# Editing a helical minibinder against a Streptomyces DUF4232 protein

The binder covered a patch of β-strands and flanking loops on a DUF4232 domain-containing protein from Streptomyces hygroscopicus. The strands offered largely uncharged side chains, the loops alongside carried several charges, and the end of the chain lay at one edge.

Target sequence: MGIAADVSASARRCTTRQLEASWASETGPDMNNDGQQTVLVMLKNTGSADCSMVGFPGVQLQTAHGETWDLRRDNEKPRPVTVSPGEQVAFDITFLASTRDDDRKFAPDQVVITPPNERRNLVLDWPYGGALLDQSGATRPGTFIGPVNAAM

Starting binder sequence: DYLEIVEEYLPPDISPESRREALEAARGAFETILSGKVSAFVVARLLVVPLRHQYGLSQDDARRAVSVVARRAAEVLRERAAQ

Folding the sequences together gives this model.
Amino acid sequence: MGIAADVSASARRCTTRQLEASWASETGPDMNNDGQQTVLVMLKNTGSADCSMVGFPGVQLQTAHGETWDLRRDNEKPRPVTVSPGEQVAFDITFLASTRDDDRKFAPDQVVITPPNERRNLVLDWPYGGALLDQSGATRPGTFIGPVNAAM
Amino acid sequence: DYLEIVEEYLPPDISPESRREALEAARGAFETILSGKVSAFVVARLLVVPLRHQYGLSQDDARRAVSVVARRAAEVLRERAAQ
């Protein structure tokens, strides 16, 4: 009788090199609507093994002219996720589109994403055009990011 | 019906206008899943956010309400595939 302790595999943390970022391309915000808009960034595990993730990515918006805006976190409680090869998780970006001529505007060109607990980043082009209401100096902005989530 | 269950998750002090909007959002999500044009995962996340931030549901109640919508859509799709 061989009794081997059954060791449950624990997934190593997802590294930036294992991840591929993309926008949820089948949907998009209405950049002509000044209400809050939400877009999703998908993070795909391109590695060969399960990996785990929990918490908030770092997200910095950049204009074509080098201006930057580091987004604040929502108060959603993070939940751990395990991502199998080829599977995706997502995080959301919520913002206010700028529609008025007298708004202070931030026109994103690129989005720099640092996965939770990672130092390397992923870069996406902003595909939606338009501009955001610039709340980079606000203490309670209507612009924030959510933590990584698995499918419900 | 699934919208009756979703309505049970809405805050009891919600305005009539916000209640209608929240239920319209849930119906829209249901229809979008049925269309097959957007993955159920994407639709589910896009519904959770306004339920929390526009209509005042807790994180847990929003997830449960969205699960009701997604499960009903999945049932309908299975029924259509079996016919």
């Amino acid at each position: 009788m061989g009794i081997a302790a059954d060791v449950s595999a624990s997934a190593r943390r997802c590294t930036t090199r294992q991840l591929e970022a993309s926008w949820a391309s089948e949907t998009g915000p209405d950049m002509n609507n000044d209400g809050q808009q939400t877009v999703l960034v998908m993070l795909k595990n391109t590695g060969s093994a399960d990996c785990s993730m929990v918490g908030f990515p770092g997200v910095q918006l950049q204009t074509a002219h080098g201006e930057t805006w580091d987004l604040r976190r929502d108060n959603e409680k993070p939940r751990p996720v395990t991502v199998s090869p080829g599977e995706q998780v997502a995080f959301d970006i919520t913002f206010l589109a700028s529609t008025r001529d007298d708004d202070r505007k931030f026109a994103p060109d690129q989005v720099v994403i640092t996965p939770p607990n990672e130092r390397r980043n992923l870069v996406l082009d902003w595909p939606y055009g338009g501009a955001l209401l610039d709340q980079s100096g606000a203490t309670r902005p209507g612009t924030f990011i959510g933590p990584v989530n698995a499918a419900m | 019906d699934y919208l009756e269950i979703v309505e049970e998750y809405l805050p009891p002090d919600i305005s009539p206008e916000s209640r209608r909007e929240a239920l319209e959002a849930a119906r829209g999500a249901f229809e979008t899943i049925l269309s097959g044009k957007v993955s159920a995962f994407v639709v589910a996340r896009l519904l959770v956010v306004p339920l929390r931030h526009q209509y005042g549901l807790s994180q847990d109640d929003a997830r449960r309400a969205v699960s009701v919508v997604a499960r009903r859509a999945a049932e309908v799709l299975r029924e259509r595939a079996a016919q």

Binder helix 3 lay across the strands, with F41, V42, L46 and V49 against a surface that included target T38, L40 and M42. From the same helix, R45 and R52 reached the target's acidic D74, E76 and D92. Helix 4 ran past target R79 and M152.

All structures and outcomes here were computed rather than measured, with each effect resting on how a structure prediction model scored the interface. Each variant was compared with the baseline, the best design up to that point.

## A74R

A74R left predicted binding essentially unchanged. Neither alanine nor arginine at this helix 4 position kept a steady contact with the target. Binder F41 picked up a contact with target N149, to no evident benefit, and the starting design remained the baseline.

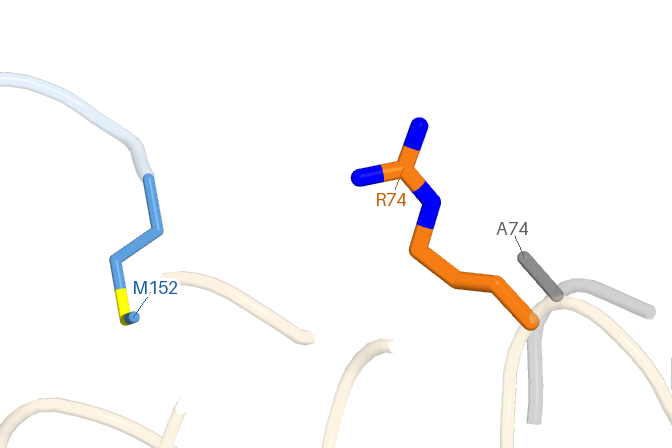
A74R near target M152, with the old side chain in gray, the new one in orange and the target in blue. Dashes in these pictures mark polar contacts in a single prediction; the discussion ignores those that don't recur across predictions.

## L46Y

L46Y was predicted to weaken binding. The leucine had rested on target T38 and L40, in the strands beneath helix 3. The tyrosine variant could not be placed reliably, so its contacts are unknown, but a rigid ring with a polar tip may have fitted poorly where leucine sat.

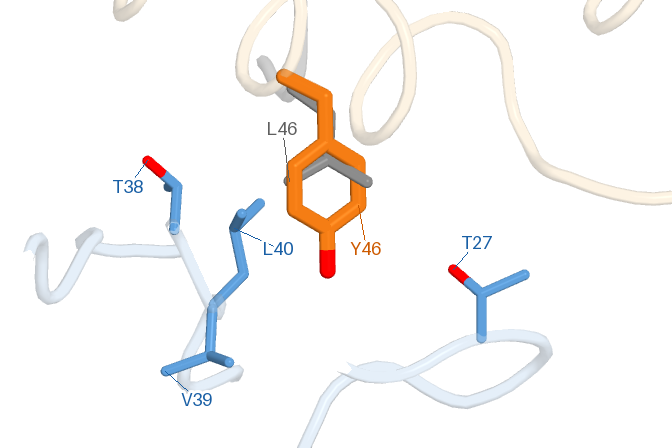
L46Y with target T27, T38, V39 and L40.

## R63Y

R63Y was predicted to bind much more tightly. On helix 4, the arginine had lain against target M152 and R79, bringing two positive charges together. Tyrosine kept the M152 contact and formed hydrogen bonds with target E76 and N149.

The edit probably both relieved a repulsion and supplied a better match, since tyrosine offers a ring to nonpolar neighbors and a hydroxyl to polar ones. This variant became the baseline.

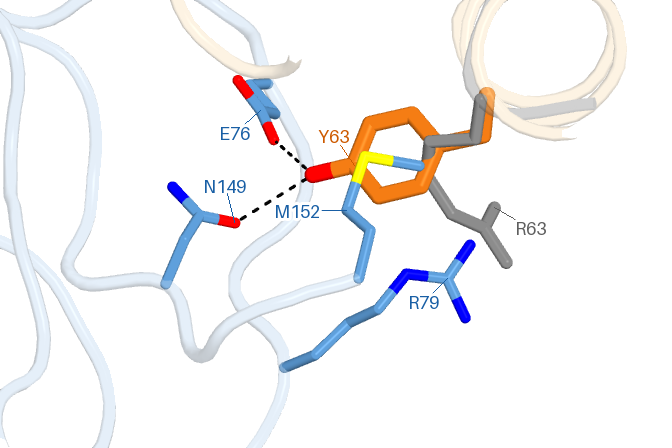
R63Y with target E76, R79, N149 and M152.

## V66Q

With V66Q, predicted binding was reduced. Valine on helix 4 had nestled against target M152, whereas glutamine only grazed it, and binder F41 lost its contact with target V89. A flexible amide was probably a poorer partner for methionine than a compact hydrocarbon.

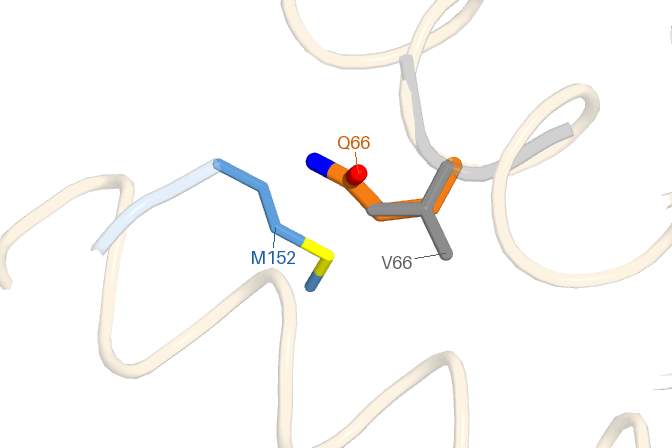
V66Q beside target M152.

## A44K and R52Q

Together, A44K and R52Q were computed to be strongly unfavorable. Both sat on helix 3, where A44 had contacted target M152, and R52 had formed salt bridges with target D74 and E76 and a hydrogen bond with N75.

No dependable binding arrangement emerged for the variant. Glutamine cannot supply the charge that suited this acidic loop, and lysine may have crowded the methionine, but the two effects could not be separated.

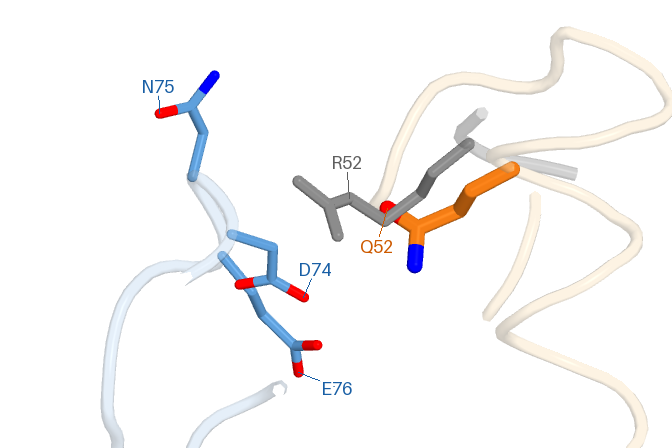
R52Q with target D74, N75 and E76.

## L46M and D60Y

The variant carrying L46M and D60Y was far inferior by the score. In the baseline, L46 touched target T27, T38 and L40, while D60 on helix 4 formed a salt bridge with target R79.

The variant's position on the target was uncertain. Exchanging branched leucine for a more flexible chain could have loosened the fit, and tyrosine removed a charge complementary to R79. Either or both might have been responsible.

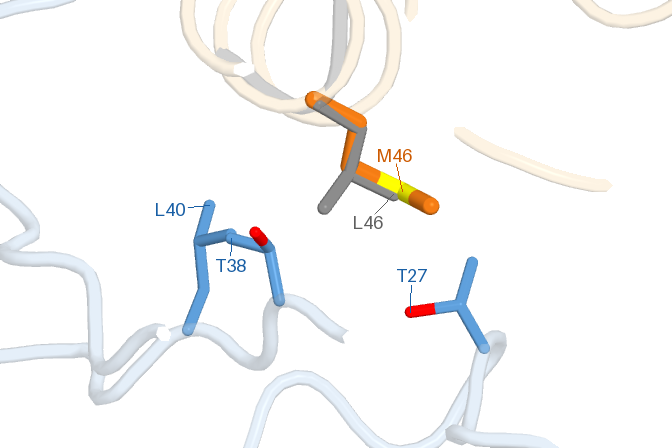
L46M with target T27, T38 and L40, shown with the variant laid onto the earlier design's pose.

## P50K and D61N

P50K with D61N was predicted to strengthen binding. Neither position held a steady target contact before or after, so the contacts did not explain the gain.

Replacing a proline in helix 3 restores a backbone hydrogen-bond donor and may have steadied the helix. Both edits also made the binder's net charge more positive, which could suit the target's acidic groups. Neither could be credited alone, and both joined R63Y in the baseline.

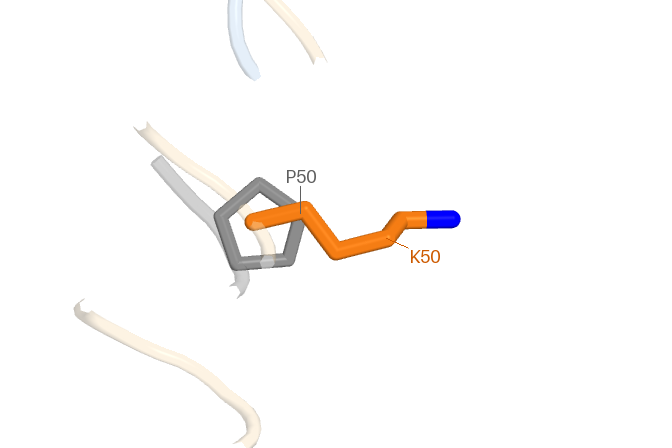
P50K, with no target residue close enough to be drawn.

## V66F

V66F was predicted to bind more weakly. Despite its size, phenylalanine made only slight contact with target M152. Binder V42 gained a contact with E26, but F41 lost V89, V49 lost D92, and R45 lost its hydrogen bond to N149.

Taken with V66Q, this suggested that valine's compact shape mattered, since a larger side chain engaged the methionine less well whether it was polar or nonpolar.

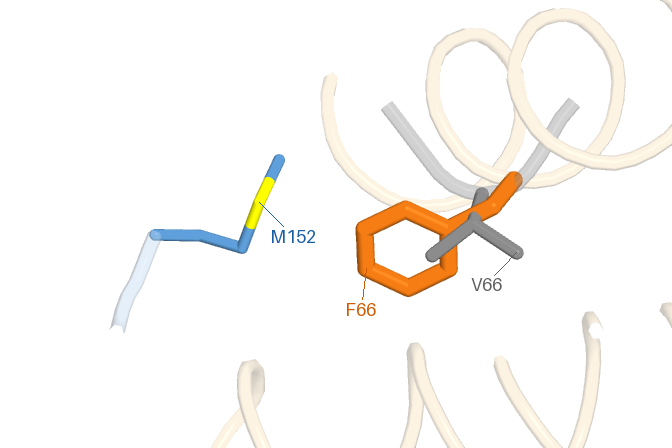
V66F beside target M152.

## K37R and V49N

The combination of K37R and V49N was computed to be unfavorable. Loop position 37 only brushed target E26 with either side chain. On helix 3, V49 had lain against target T38 and D92. Asparagine stayed against T38 and hydrogen-bonded to T38 and T94, but gave up D92, and binder R45 lost its hydrogen bond to N149.

The new hydrogen bonds may not have repaid the cost of stripping water from an amide, although a contribution from K37R could not be excluded.

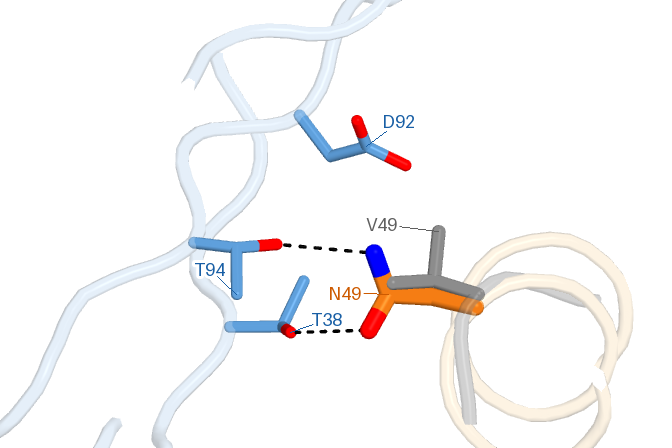
V49N with target T38, D92 and T94.

## V42W and D60E

Predicted binding was sharply reduced by V42W with D60E. Valine on helix 3 had fitted against target A24 and L40, and tryptophan extended that footprint to E26 and M42. However, binder R45 lost its L40 contact and its hydrogen bond to N149, and F41 lost V89. D60 had been only marginally in touch with target R79 in this baseline, and glutamate made no steady contact.

The bulky indole may have displaced its neighbors, though its effect was not isolated from that of D60E.

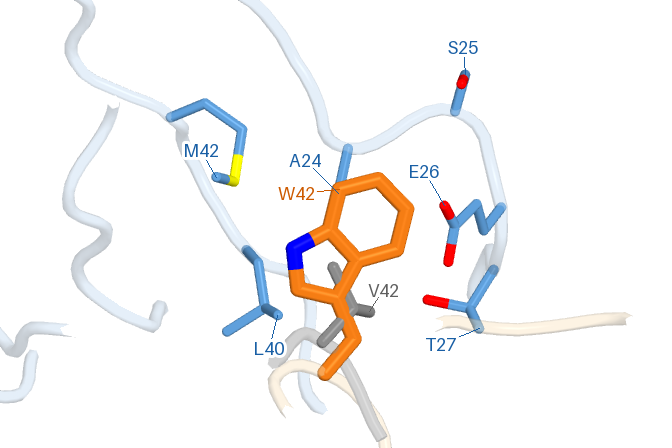
V42W with target A24, S25, E26, T27, L40 and M42.

## V48F and A74R

V48F with A74R was about level with the baseline by the score. V48 on helix 3 had only skimmed target M152, while phenylalanine reached E76, and R74 made glancing contact with M152. Meanwhile, the hydrogen bonds from binder R45 to N149 and from Y63 to E76 disappeared, as did the V49 contact with D92. Gains and losses may have offset each other, and neither edit was kept.

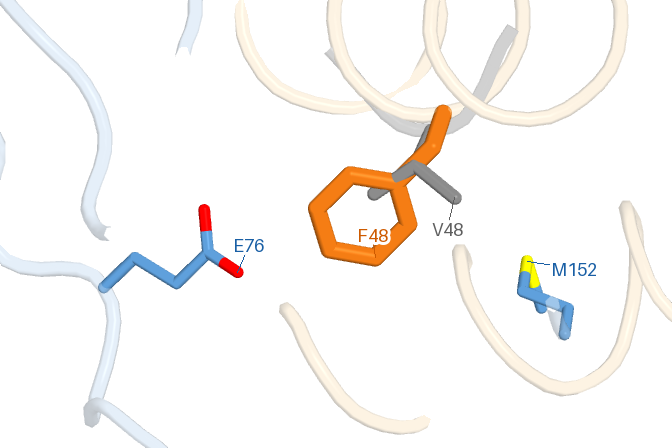
V48F with target E76 and M152.

## N61D and Y63R

N61D and Y63R, both returns to starting residues, were predicted to weaken binding. Position 61 stayed clear of the target. Arginine at 63 still touched M152, but it lacked tyrosine's hydrogen bonds to E76 and N149 and again brought positive charge close to R79. Because R63Y had been favorable alone, its reversal was the likelier cause, although N61D may have contributed.

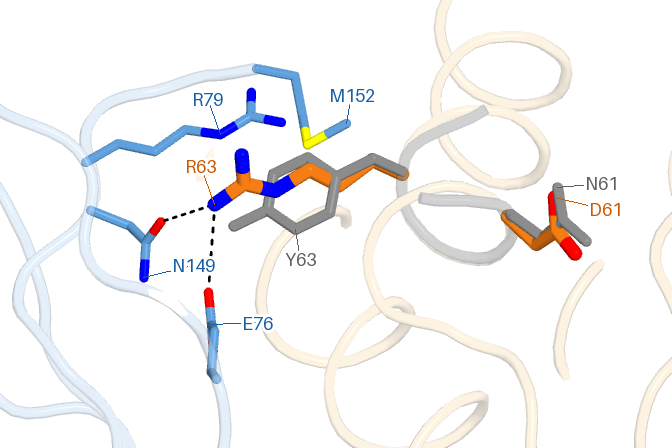
Y63R and N61D, with target E76, R79, N149 and M152.

## V42A

V42A was inferior by the score. Where valine had sat against target A24 and L40, alanine made only faint contact with E26 and L40. Removing the two methyl groups probably left this spot on the strand surface underfilled.

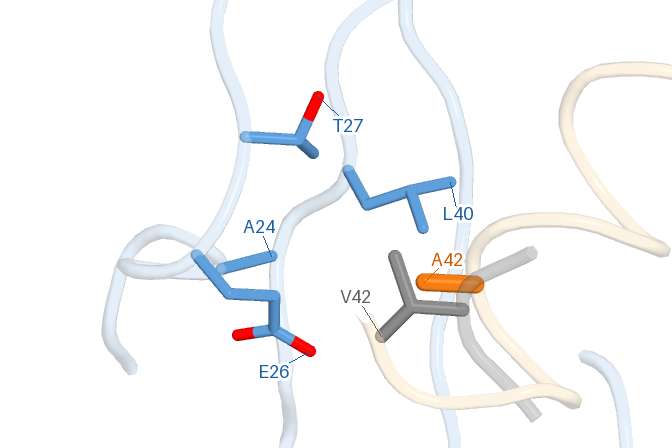
V42A with target A24, E26, T27 and L40.

## F41M and V42A

The variant with F41M and V42A was predicted to bind more weakly. The F41 ring on helix 3 had spanned target M42, V89, A90, A150 and A151, of which methionine retained only M42 and A150. A42 scarcely reached L40. Binder A44 gained a contact with M152, but R45 and Y63 both lost their hydrogen bonds to N149.

The ring appeared to cover this patch better, but V42A was already unfavorable alone, so any separate cost of F41M remained uncertain.

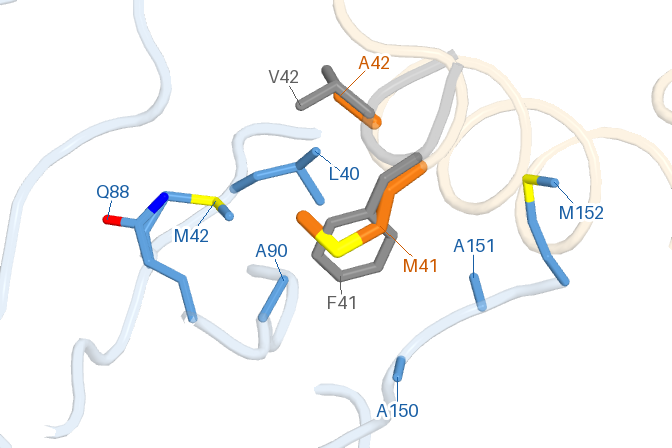
F41M and V42A with target L40, M42, Q88, A90, A150, A151 and M152.

## E8R and A29S

E8R with A29S made no appreciable difference to predicted binding. These positions, on helices 1 and 2, had no lasting contact with the target in either form, although binder L46 lost touch with target T27. The charge reversal at position 8 gave no sign that a more positive binder was in itself favored. The baseline stood.

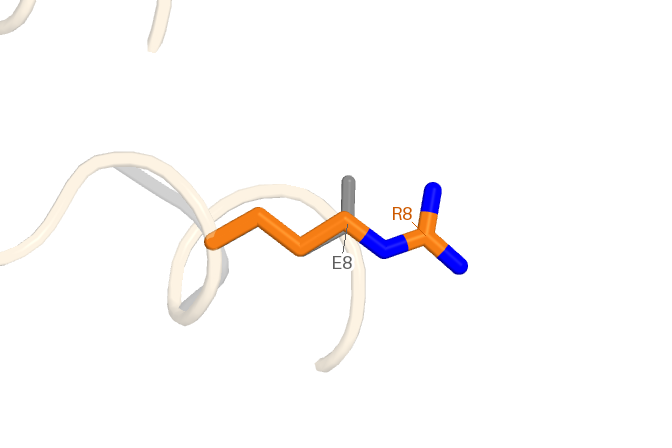
E8R, with no target residue near enough to be drawn.

## L46S

L46S was predicted to weaken binding greatly. Leucine had covered target T27, T38 and L40, whereas serine just grazed T38. The losses spread along the interface, with binder V38 parting from E26, F41 from V89, and V49 from D92.

Since both serine and tyrosine were unfavorable here, the site seemed to need a nonpolar side chain of about leucine's size and shape to seat helix 3.

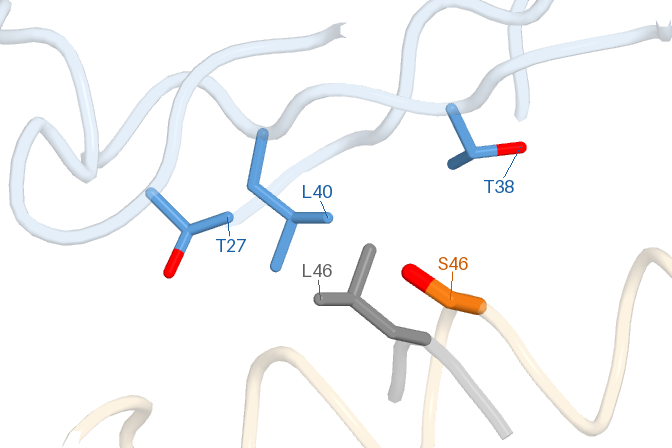
L46S with target T27, T38 and L40.

## L34A and V48F

With L34A and V48F, predicted binding was about the same. Position 34 on helix 2 made no steady target contact as leucine or alanine. F48 again exchanged valine's slight M152 contact for one with E76, while binder V38 lost T27, V49 lost D92, and R45 lost its hydrogen bond to N149. Neither edit was carried forward.

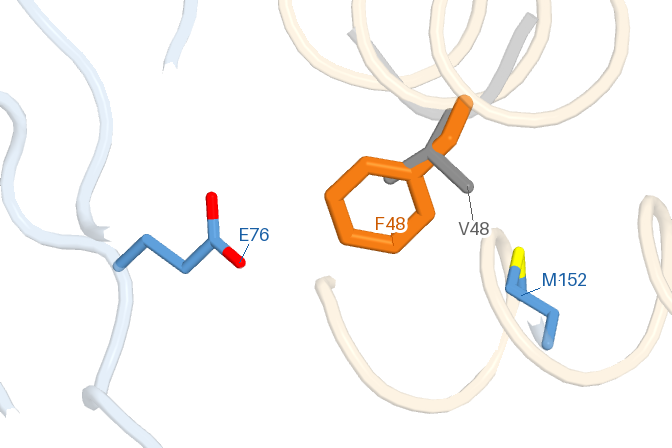
V48F beside target E76 and M152.

## V48F

V48F alone was computed to be roughly neutral. The ring lay against both E76 and M152 of the target, but binder V38 and L46 lost T27, and V49 lost D92. As in both paired variants, the larger side chain seemed to redistribute contacts without a net gain, so valine stayed.

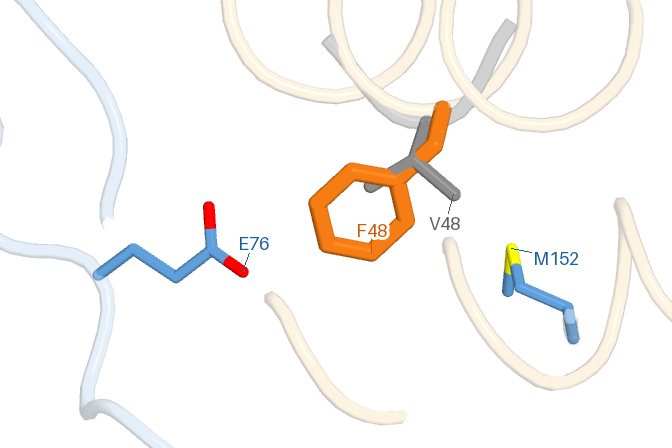
V48F with target residues E76 and M152.

## The resulting design and what the target favors

The best design carried R63Y, P50K and D61N. Its interface was modelled with confidence, and it was predicted to bind much more tightly than the starting design.

Final binder sequence: DYLEIVEEYLPPDISPESRREALEAARGAFETILSGKVSAFVVARLLVVKLRHQYGLSQDNAYRAVSVVARRAAEVLRERAAQ

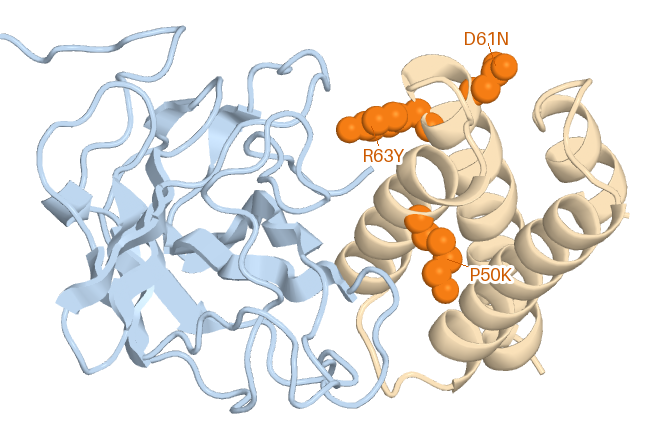
The whole final complex, with the target in pale blue, the binder in pale orange and the side chains that differ from the start as orange spheres.

Over the strands, the predictions favored closely fitted nonpolar side chains, most clearly leucine at binder position 46 against target T27, T38 and L40, and valine at 42 against A24 and L40. Phenylalanine at 41 and valine at 49 completed this surface, although their edits were tested only in pairs.

Along the loops, the predictions favored tyrosine at 63, hydrogen-bonded to target E76 and N149, and a compact valine at 66 against M152. Binder R45 and R52 matched the acidic D74, E76 and D92, supported by H53 at D74 and F144 and by Q59 at E76 and K77. Of these, only R52 was edited, and never alone. K50 and N61 were favored as a pair without steady target contact.

The predictions argued against positive charge at 63 beside target R79, against shrinking 42 or 46, and against larger side chains at 46 or 66. Tryptophan at 42, asparagine at 49, loss of the R52 charge and replacement of D60 also merited caution, though each appeared only with another edit. Extra bulk at 48 was tolerated but brought no predicted benefit.